User: The target is an anti-sigma regulatory factor (Ser/Thr protein kinase) from Streptosporangium.

Target sequence: MYEATIPARPEMVETVQNWARNLALAAHLNLADAVQQVAAALTEDAVRRNQPTATVTVQMTLWETGLRLEVRDPGENDQVESEGVAVVSRLARAFGTSKNRSGHLAWAEIGTEPDTH

Starting nanobody: QLQLVESGGGLVQAGGSMRLSCAASGSISNDDMGWHRQAPGKQRELVAAIAGEVTLYDDSVKGRFTISRDNTKNTVYLQMNSLKVEDTAVYYCARAISGPGAEPYWGQGTQVTVSS

Predicted complex (target, then binder):
């Protein structure tokens, strides 16, 4: 599992999508374009929900046939609609969002289910 | 053409520390830079990456390793603390975890051997 902590700034979208794409390529997953687009969509929504000084946490988990992305942010402005749902729903096998007192989580899984055992 | 030269590897006892350096022949201030490692019989794996002021770490090294960059010296560092035998590998500096279709530039590698 890989983890990064980034500011909620628009230029971080390119950084996160490139990291995600390159991890998929290095693992020989034929999913790099889908991973890139989903990473961009989730990160863009997190950036729009927050001021640039807020901290966004990105986690990426790889298995043989897929990749999971998790994006956590404070959700400082939860009046902002998520625009990435259409992209994510088309490209991800599964995705979800949740909100609690710790903030906002958005996640997506691209590829096939992990072998939990 | 950019050239990357790793240095600072060697033999160290478990629990020890070591700092790797990657000297670039030109400016790297706008580049995505990373350290990878390859143990015998294993695939090369990303250890840490740096882009601007943000960093990415593999879980197995988080809290023990620190990637940093000195743009005035065109040098990337990997500070490795609390070394374990399983950290034994050839460590490679790379440019360009960036953009679709981009290929990384690799250095020659530096051996790190952690003994018990």
């Amino acid at each position: 599992m890989y983890e990064a902590t980034i500011p909620a700034r628009p230029e971080m979208v390119e950084t996160v999508q490139n990291w995600a794409r390159n991890l998929a390529l290095a693992a020989h997953l034929n999913l790099a374009d889908a991973v890139q687009q989903v990473a961009a969509a989730l990160t863009e929504d997190a950036v729009r929900r927050n001021q640039p000084t807020a901290t966004v946490t990105v986690q990426m988990t790889l298995w043989e046939t897929g990749l999971r992305l998790e994006v956590r942010d404070p959700g400082e402005n939860d009046q902002v609609e998520s625009e990435g749902v259409a992209v994510v729903s088309r490209l991800a096998r599964a995705f979800g969002t949740s909100k609690n007192r710790s903030g906002h989580l958005a996640w997506a899984e691209i590829g096939t289910e992990p072998d939990t055992h | 053409q950019l050239q990357l030269v790793e240095s600072g590897g060697g033999l160290v006892q478990a629990g020890g520390s070591m700092r790797l350096s990657c000297a670039a022949s030109g400016s790297i201030s706008n580049d995505d830079m990373g350290w990878h490692r390859q143990a015998p019989g294993k695939q090369r794996e990303l250890v840490a990456a740096i882009a601007g002021e943000v960093t990415l770490y593999d879980d197995s090294v988080k809290g023990r390793f620190t990637i940093s960059r000195d743009n005035t010296k065109n040098t990337v560092y990997l500070q490795m603390n609390s070394l374990k035998v399983e950290d034994t590998a050839v460590y490679y500096c790379a440019r360009a975890i960036s953009g679709p279709g981009a290929e990384p530039y690799w250095g020659q590698g530096t051996q790190v051997t952690v003994s018990s």

Advisor: All structures here, and every gain, loss or tie in binding, are computed rather than measured.

User: Is the predicted effect of the nanobody mutations Ala96Leu/Ile97Ser on affinity positive, negative, or null?

Advisor: Positive, by a large predicted margin. In the binder's CDR3, Ala96 has no steady contact and Ile97 only grazes the target's helical Asn22. Now Leu96 rests against Asn22, Ser97 makes a backbone hydrogen bond to it, and binder Pro104 meets target Leu25. Longer reach at 96 and less bulk at 97 may help the loop settle, though neither can be credited alone. This variant becomes the template for further mutations.

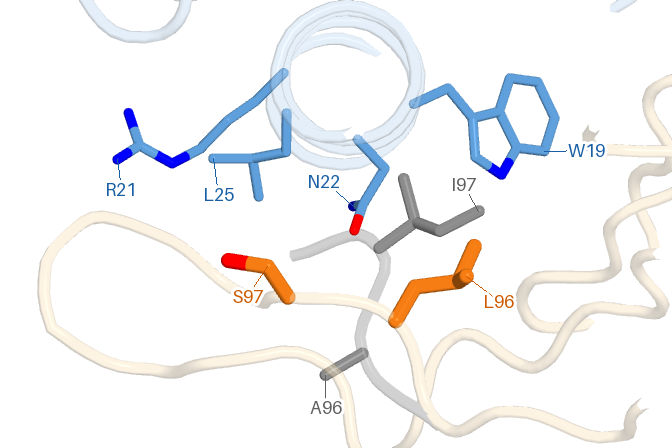
Ala96Leu/Ile97Ser near target Trp19, Arg21, Asn22 and Leu25, with old side chains gray, new ones orange and target residues blue. Here and below, any dashes link polar atoms that lie close in one sampled model; a bond that most other predictions lack is treated as absent in the text.

User: Is the Ala51Leu/Ser97Pro variant expected to bind less or more avidly than the template?

Advisor: Far less avidly, in the prediction. In the template, Ala51 of CDR2 touches target Trp19 and Ser97 bonds to target Asn22. The variant cannot be placed reliably, so its contacts are unknown. Leucine may crowd the tryptophan, or proline may distort the loop backbone.

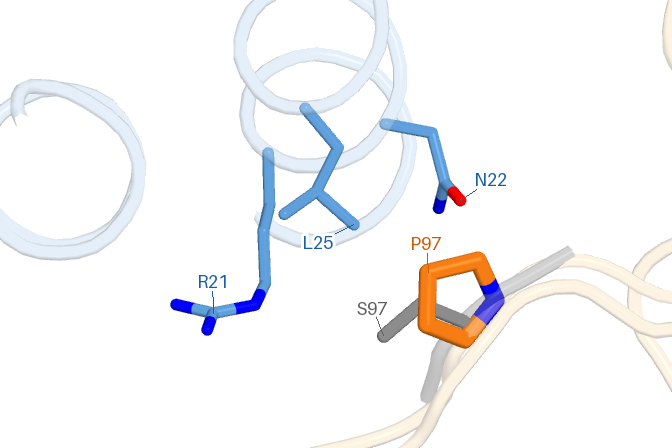
Ser97Pro overlaid on the template's pose, near target Arg21, Asn22 and Leu25.

User: Is Val54Tyr/Leu56Ile/Ser97Asn something I'd regret ordering?

Advisor: Probably; predicted binding gets much worse. The template's Val54 nestles against target Ile6, Met12 and Trp19, while its Leu56 lies across target Tyr2, Glu3, Ala4, Trp19 and Met60. No dependable complex emerges for the variant. That largely hydrophobic surface may reject a big ring or altered branching, though Ser97Asn could contribute.

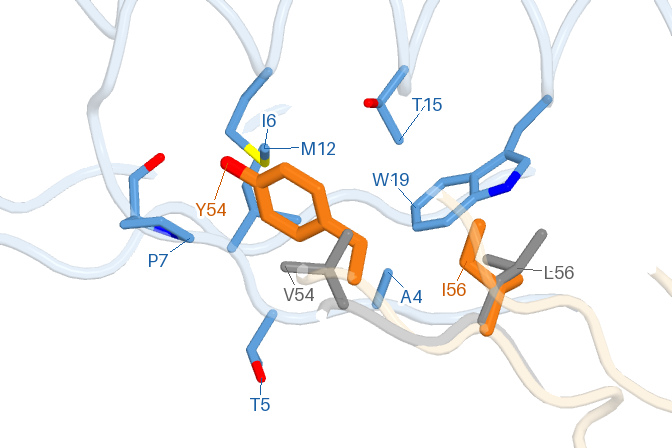
Val54Tyr/Leu56Ile overlaid on the template's pose, near target Ala4, Ile6, Met12 and Trp19.

User: I'm worried Val54Phe/Asp58Val might wreck binding. Should I be?

Advisor: Yes, binding is predicted to worsen sharply. Binder Asp58 normally leans on target Tyr2, but this variant's placement is uncertain. Phenylalanine keeps position 54 hydrophobic, so any trouble there probably concerns size or shape.

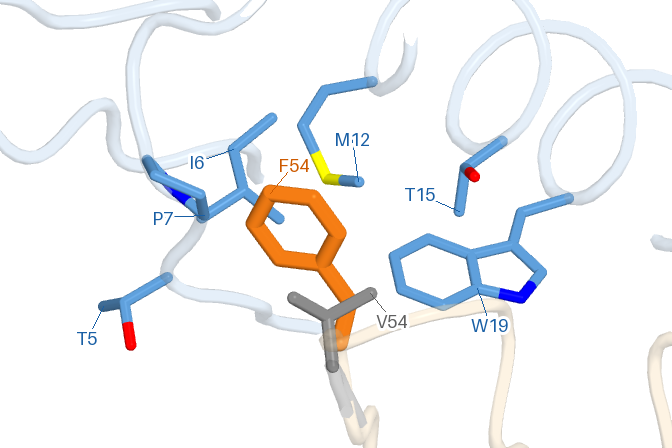
Val54Phe overlaid on the template's pose, near target Ile6, Met12 and Trp19.

User: Is the computed effect of Leu56Phe/Ser97Thr positive, negative, or null?

Advisor: Strongly negative. The template's Leu56 bridges the target's Tyr2 strand and Trp19 helix, and a rigid ring may not fit between them. Without a trustworthy structure of the variant, this trial cannot separate that from the change at 97.

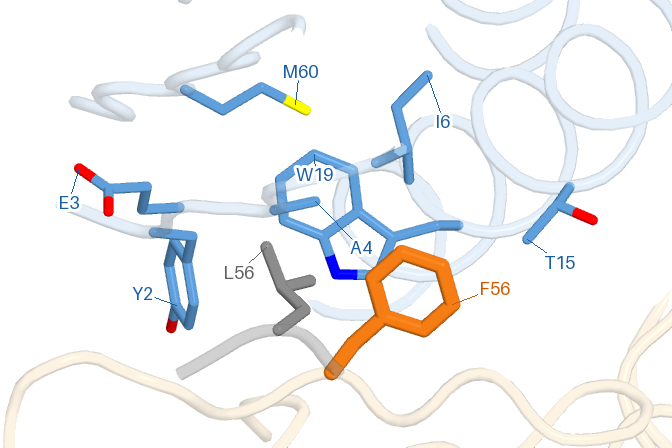
Leu56Phe with target Tyr2, Ala4, Trp19 and Met60.

User: Does Val54Leu/Ser98Ala bind less or more avidly in the model?

Advisor: Much less avidly, as modelled. Binder Ser98 only brushes target Asn18, whereas Val54 sits in a hydrophobic cluster. The new contacts are unresolved, but even one extra carbon at 54 may be too much; losing the serine hydroxyl could also matter.

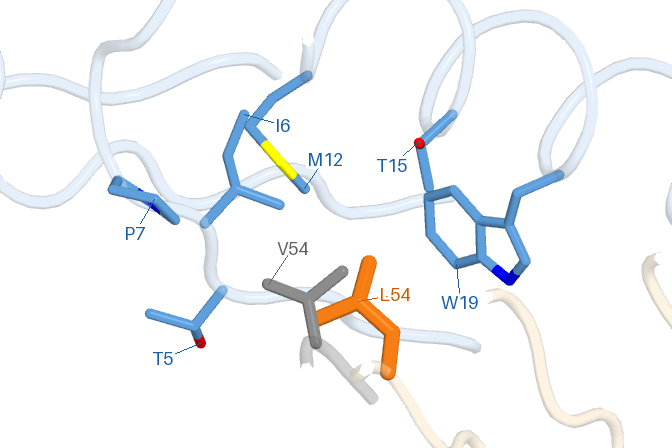
Val54Leu with target Ile6, Met12 and Trp19.

User: Would I regret ordering Leu56Asn/Leu96Asn/Ser98Asp?

Advisor: Probably; expected binding falls steeply. Both leucines, which pack against target Trp19 and Asn22 respectively, turn polar, and a charge arrives at 98. No clear binding mode remains, plausibly because asparagine is costlier to bury than leucine.

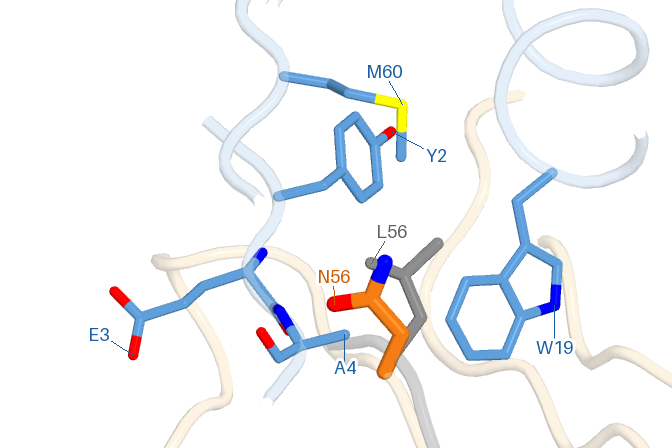
Leu56Asn overlaid on the template's pose, near target Tyr2, Ala4, Trp19 and Met60.

User: Should I worry that Val54Lys/Ser97Ile might ruin binding?

Advisor: Yes, a large loss is predicted, with no reliable docking. Lysine brings a charge to where valine meets target Ile6, Met12 and Trp19. Position 97 also reverts to isoleucine, which lacks the bond to target Asn22 in the starting design. Either could hurt.

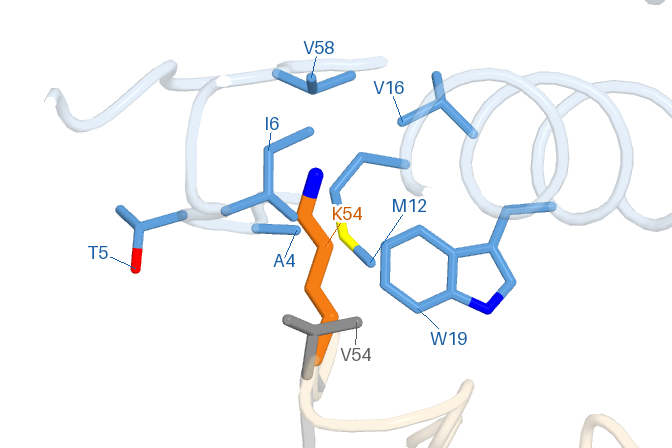
Val54Lys overlaid on the template's pose, near target Ile6, Met12, Val16 and Trp19.

User: Is the predicted effect of Tyr57Thr/Ser97Thr/Gly99Asp positive, negative, or null?

Advisor: About null, so the template stays. Thr57 keeps tyrosine's backbone pairing with target Glu3, and Thr97 keeps the backbone bond to target Asn22, suggesting that such bonds tolerate some side-chain variation. Gly99 skims target Asn18, Arg21 and Gln36, while Asp99 skims only Arg21. Binder Pro104 leaves target Leu25 without evident net cost.

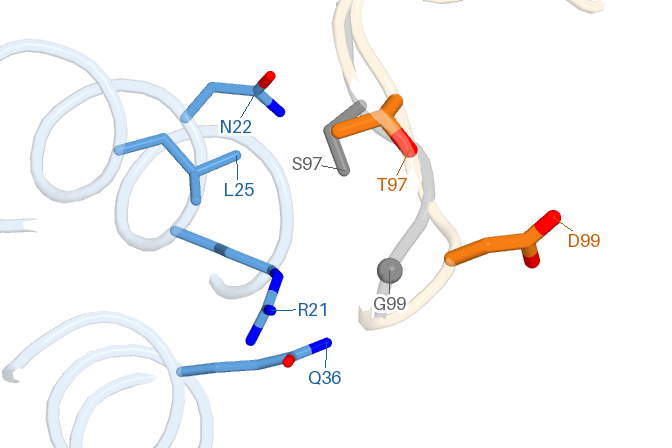
Ser97Thr/Gly99Asp with target Arg21, Asn22, Leu25 and Gln36.

User: Should I expect Ala51Trp/Ser97Tyr to bind less or more avidly than the template?

Advisor: Far less avidly, by prediction. Two small residues, beside target Trp19 and Asn22 respectively, become large aromatics. Crowding is a reasonable guess, though there is no credible bound structure to confirm it.

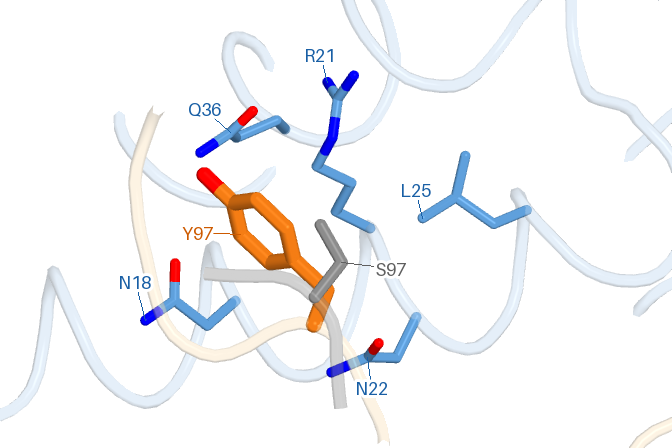
Ser97Tyr with target Asn18, Arg21, Asn22 and Leu25.

User: Is Leu96Phe/Gly99Phe an order I'd regret?

Advisor: Probably; computed binding is much poorer, and the binder's position becomes uncertain. A flat ring may not reproduce Leu96's fit against target Asn22, and replacing Gly99 adds bulk and restricts the loop where it passes the target's helices.

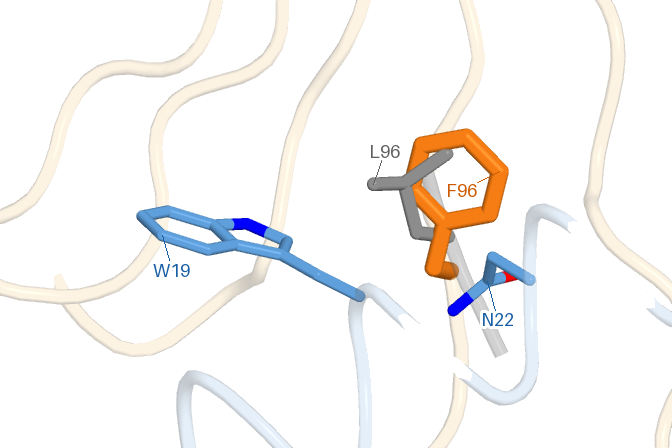
Leu96Phe overlaid on the template's pose, near target Trp19 and Asn22.

User: I'm worried Leu96Val/Gly99Thr might spoil binding. Should I be?

Advisor: Yes, it is predicted to weaken greatly. Val96 still touches target Asn22, but Thr99 loses glycine's light contacts, and the binder's unchanged Ser97 loses its backbone bond to Asn22. Both new residues branch close to the backbone, which may shift the loop out of bonding position.

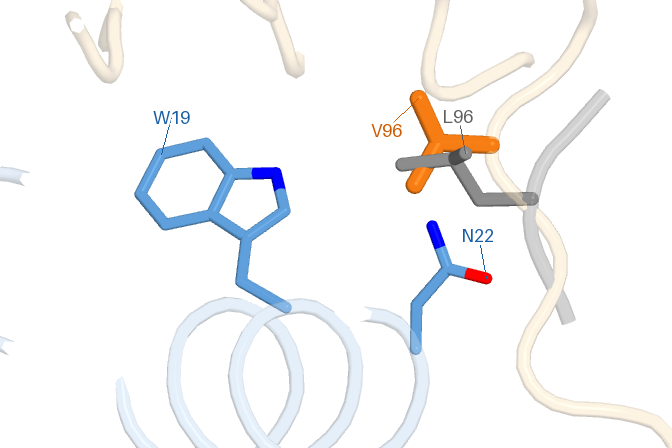
Leu96Val with target Trp19 and Asn22.

User: Is the modelled effect of Ala51Phe/Ser97Ile/Pro100Asn positive, negative, or null?

Advisor: Heavily negative. In the template these residues meet target Trp19, Asn22 and Arg21 respectively; their replacements cannot be located with confidence. Bulk at 51 or 97 could be responsible, as could losing proline's rigidity.

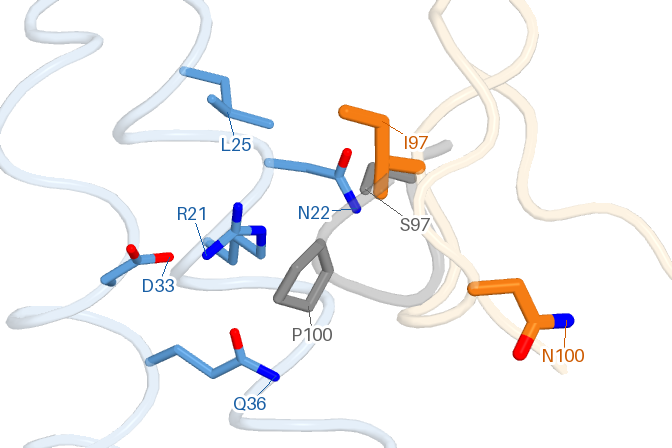
Ser97Ile/Pro100Asn with target Arg21, Asn22, Leu25, Asp33 and Gln36.

User: Is Leu56Lys/Ser97Thr/Gly99Ser predicted to bind less or more avidly?

Advisor: Much less avidly, with no convincing modelled complex. Thr97 and a change at 99 are tolerated in the Tyr57Thr/Ser97Thr/Gly99Asp trial, so suspicion falls on Lys56, which would put a charge where leucine meets target Tyr2, Trp19 and Met60.

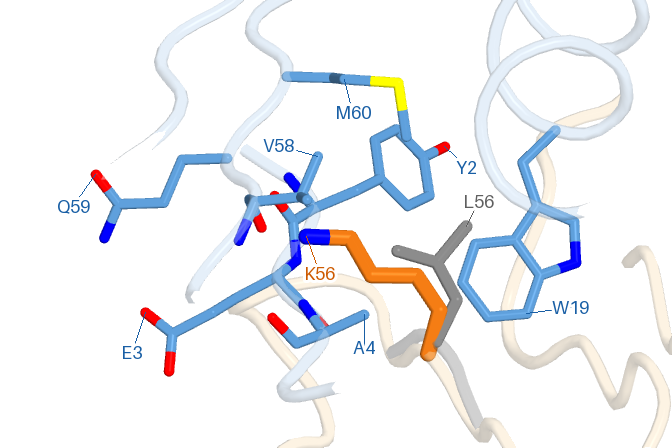
Leu56Lys overlaid on the template's pose, near target Tyr2, Glu3, Trp19 and Met60.

User: Binding-wise, would I regret Val54Lys/Tyr57His/Pro100Glu?

Advisor: Probably; predicted binding drops a long way, and the new contacts are undefined. Histidine could in principle keep the backbone pairing with target Glu3. Likelier problems are lysine facing the target's hydrophobic cluster, or the loss of Pro100 against target Arg21.

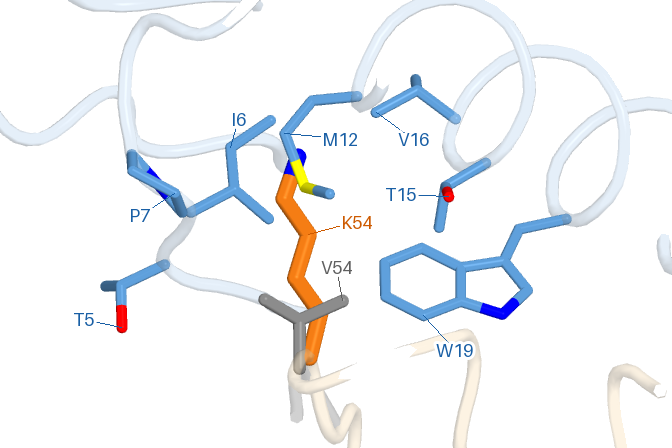
Val54Lys overlaid on the template's pose, near target Ile6, Pro7, Met12 and Trp19.

User: I'm worried Thr55Met/Asp58Tyr/Ser97Ala might wreck binding. Should I be?

Advisor: No, it is predicted to enhance binding, and this becomes the template. Where Asp58 touches only target Tyr2, Tyr58 covers both Met1 and Tyr2. Met55, like threonine, merely grazes target Glu3, Ala4, Thr5 and Trp19. Ala97 keeps the backbone bond to target Asn22 without a hydroxyl. Binder Pro100 and Pro104 lose their packing against target Arg21 and Leu25. Tyrosine's broader surface may explain the gain, but no trial isolates it.

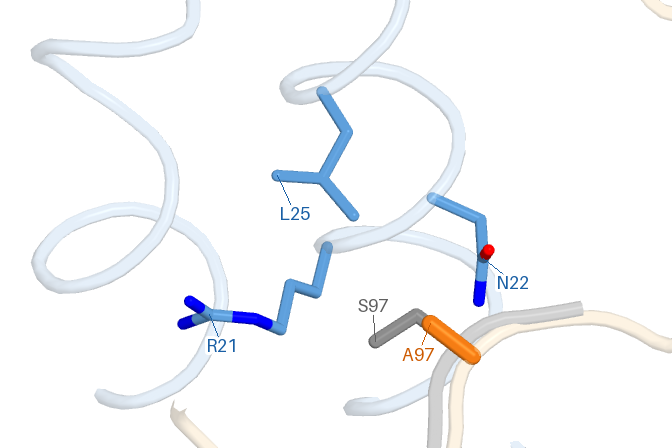
Ser97Ala with target Arg21, Asn22 and Leu25.

User: Is the predicted effect of Ala51Gln/Met55Ile on this template positive, negative, or null?

Advisor: Negative, by a wide margin. Gln51 still touches target Trp19, while Ile55 has no steady contact. However, binder Ala49 and Val54 both lose Trp19, and Val54 trades target Met12 for Thr15. The longer glutamine may push CDR2 off its seat. Target Arg21 gains a backbone hydrogen bond from binder Ala102 and a salt bridge with binder Glu103, apparently too little to compensate.

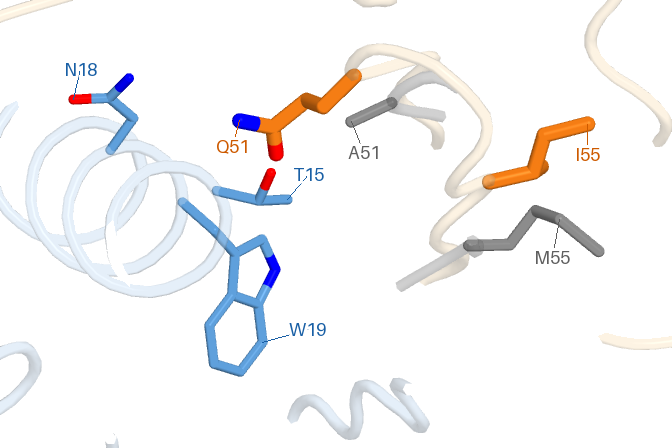
Ala51Gln/Met55Ile with target Thr15, Asn18 and Trp19.

User: Which design comes out best?

Advisor: The one carrying Thr55Met/Asp58Tyr/Ala96Leu/Ile97Ala relative to the start. It is predicted to bind far better than the starting nanobody, with a confidently modelled interface.

Its sequence: QLQLVESGGGLVQAGGSMRLSCAASGSISNDDMGWHRQAPGKQRELVAAIAGEVMLYYDSVKGRFTISRDNTKNTVYLQMNSLKVEDTAVYYCARLASGPGAEPYWGQGTQVTVSS

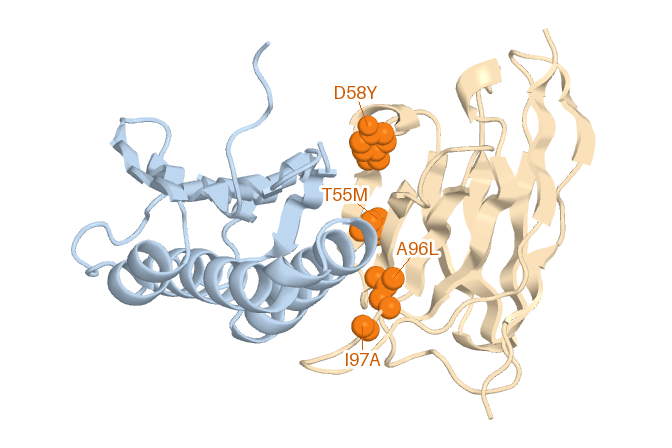
The final complex, with the target pale blue, the binder pale orange and side chains that differ from the start as orange spheres.

User: What does this target want from a binder?

Advisor: The predictions favor a closely fitted hydrophobic CDR2 around target Trp19: small alanines at 49 and 51, valine at 54 and leucine at 56. Every variant altering 51, 54 or 56 fares much worse, although each also carries other mutations.

Along the target's N-terminal stretch, they favor backbone hydrogen bonds from binder Asp59, Leu46 and Tyr57 to target Met1, Tyr2 and Glu3 respectively, plus a salt bridge from binder Lys62 to Glu3. The best design also lays its Tyr58 over target Met1 and Tyr2.

In CDR3, they favor Leu96 against target Asn22 and a small residue at 97, where alanine, serine and threonine can all hold the backbone bond. In the best design, binder Ser98 and Gly99 also hydrogen-bond to target Asn18.

They argue against added bulk at 51 or 54, charge at 54 or 56, reshaping the leucines at 56 and 96, and large side chains or proline at 97.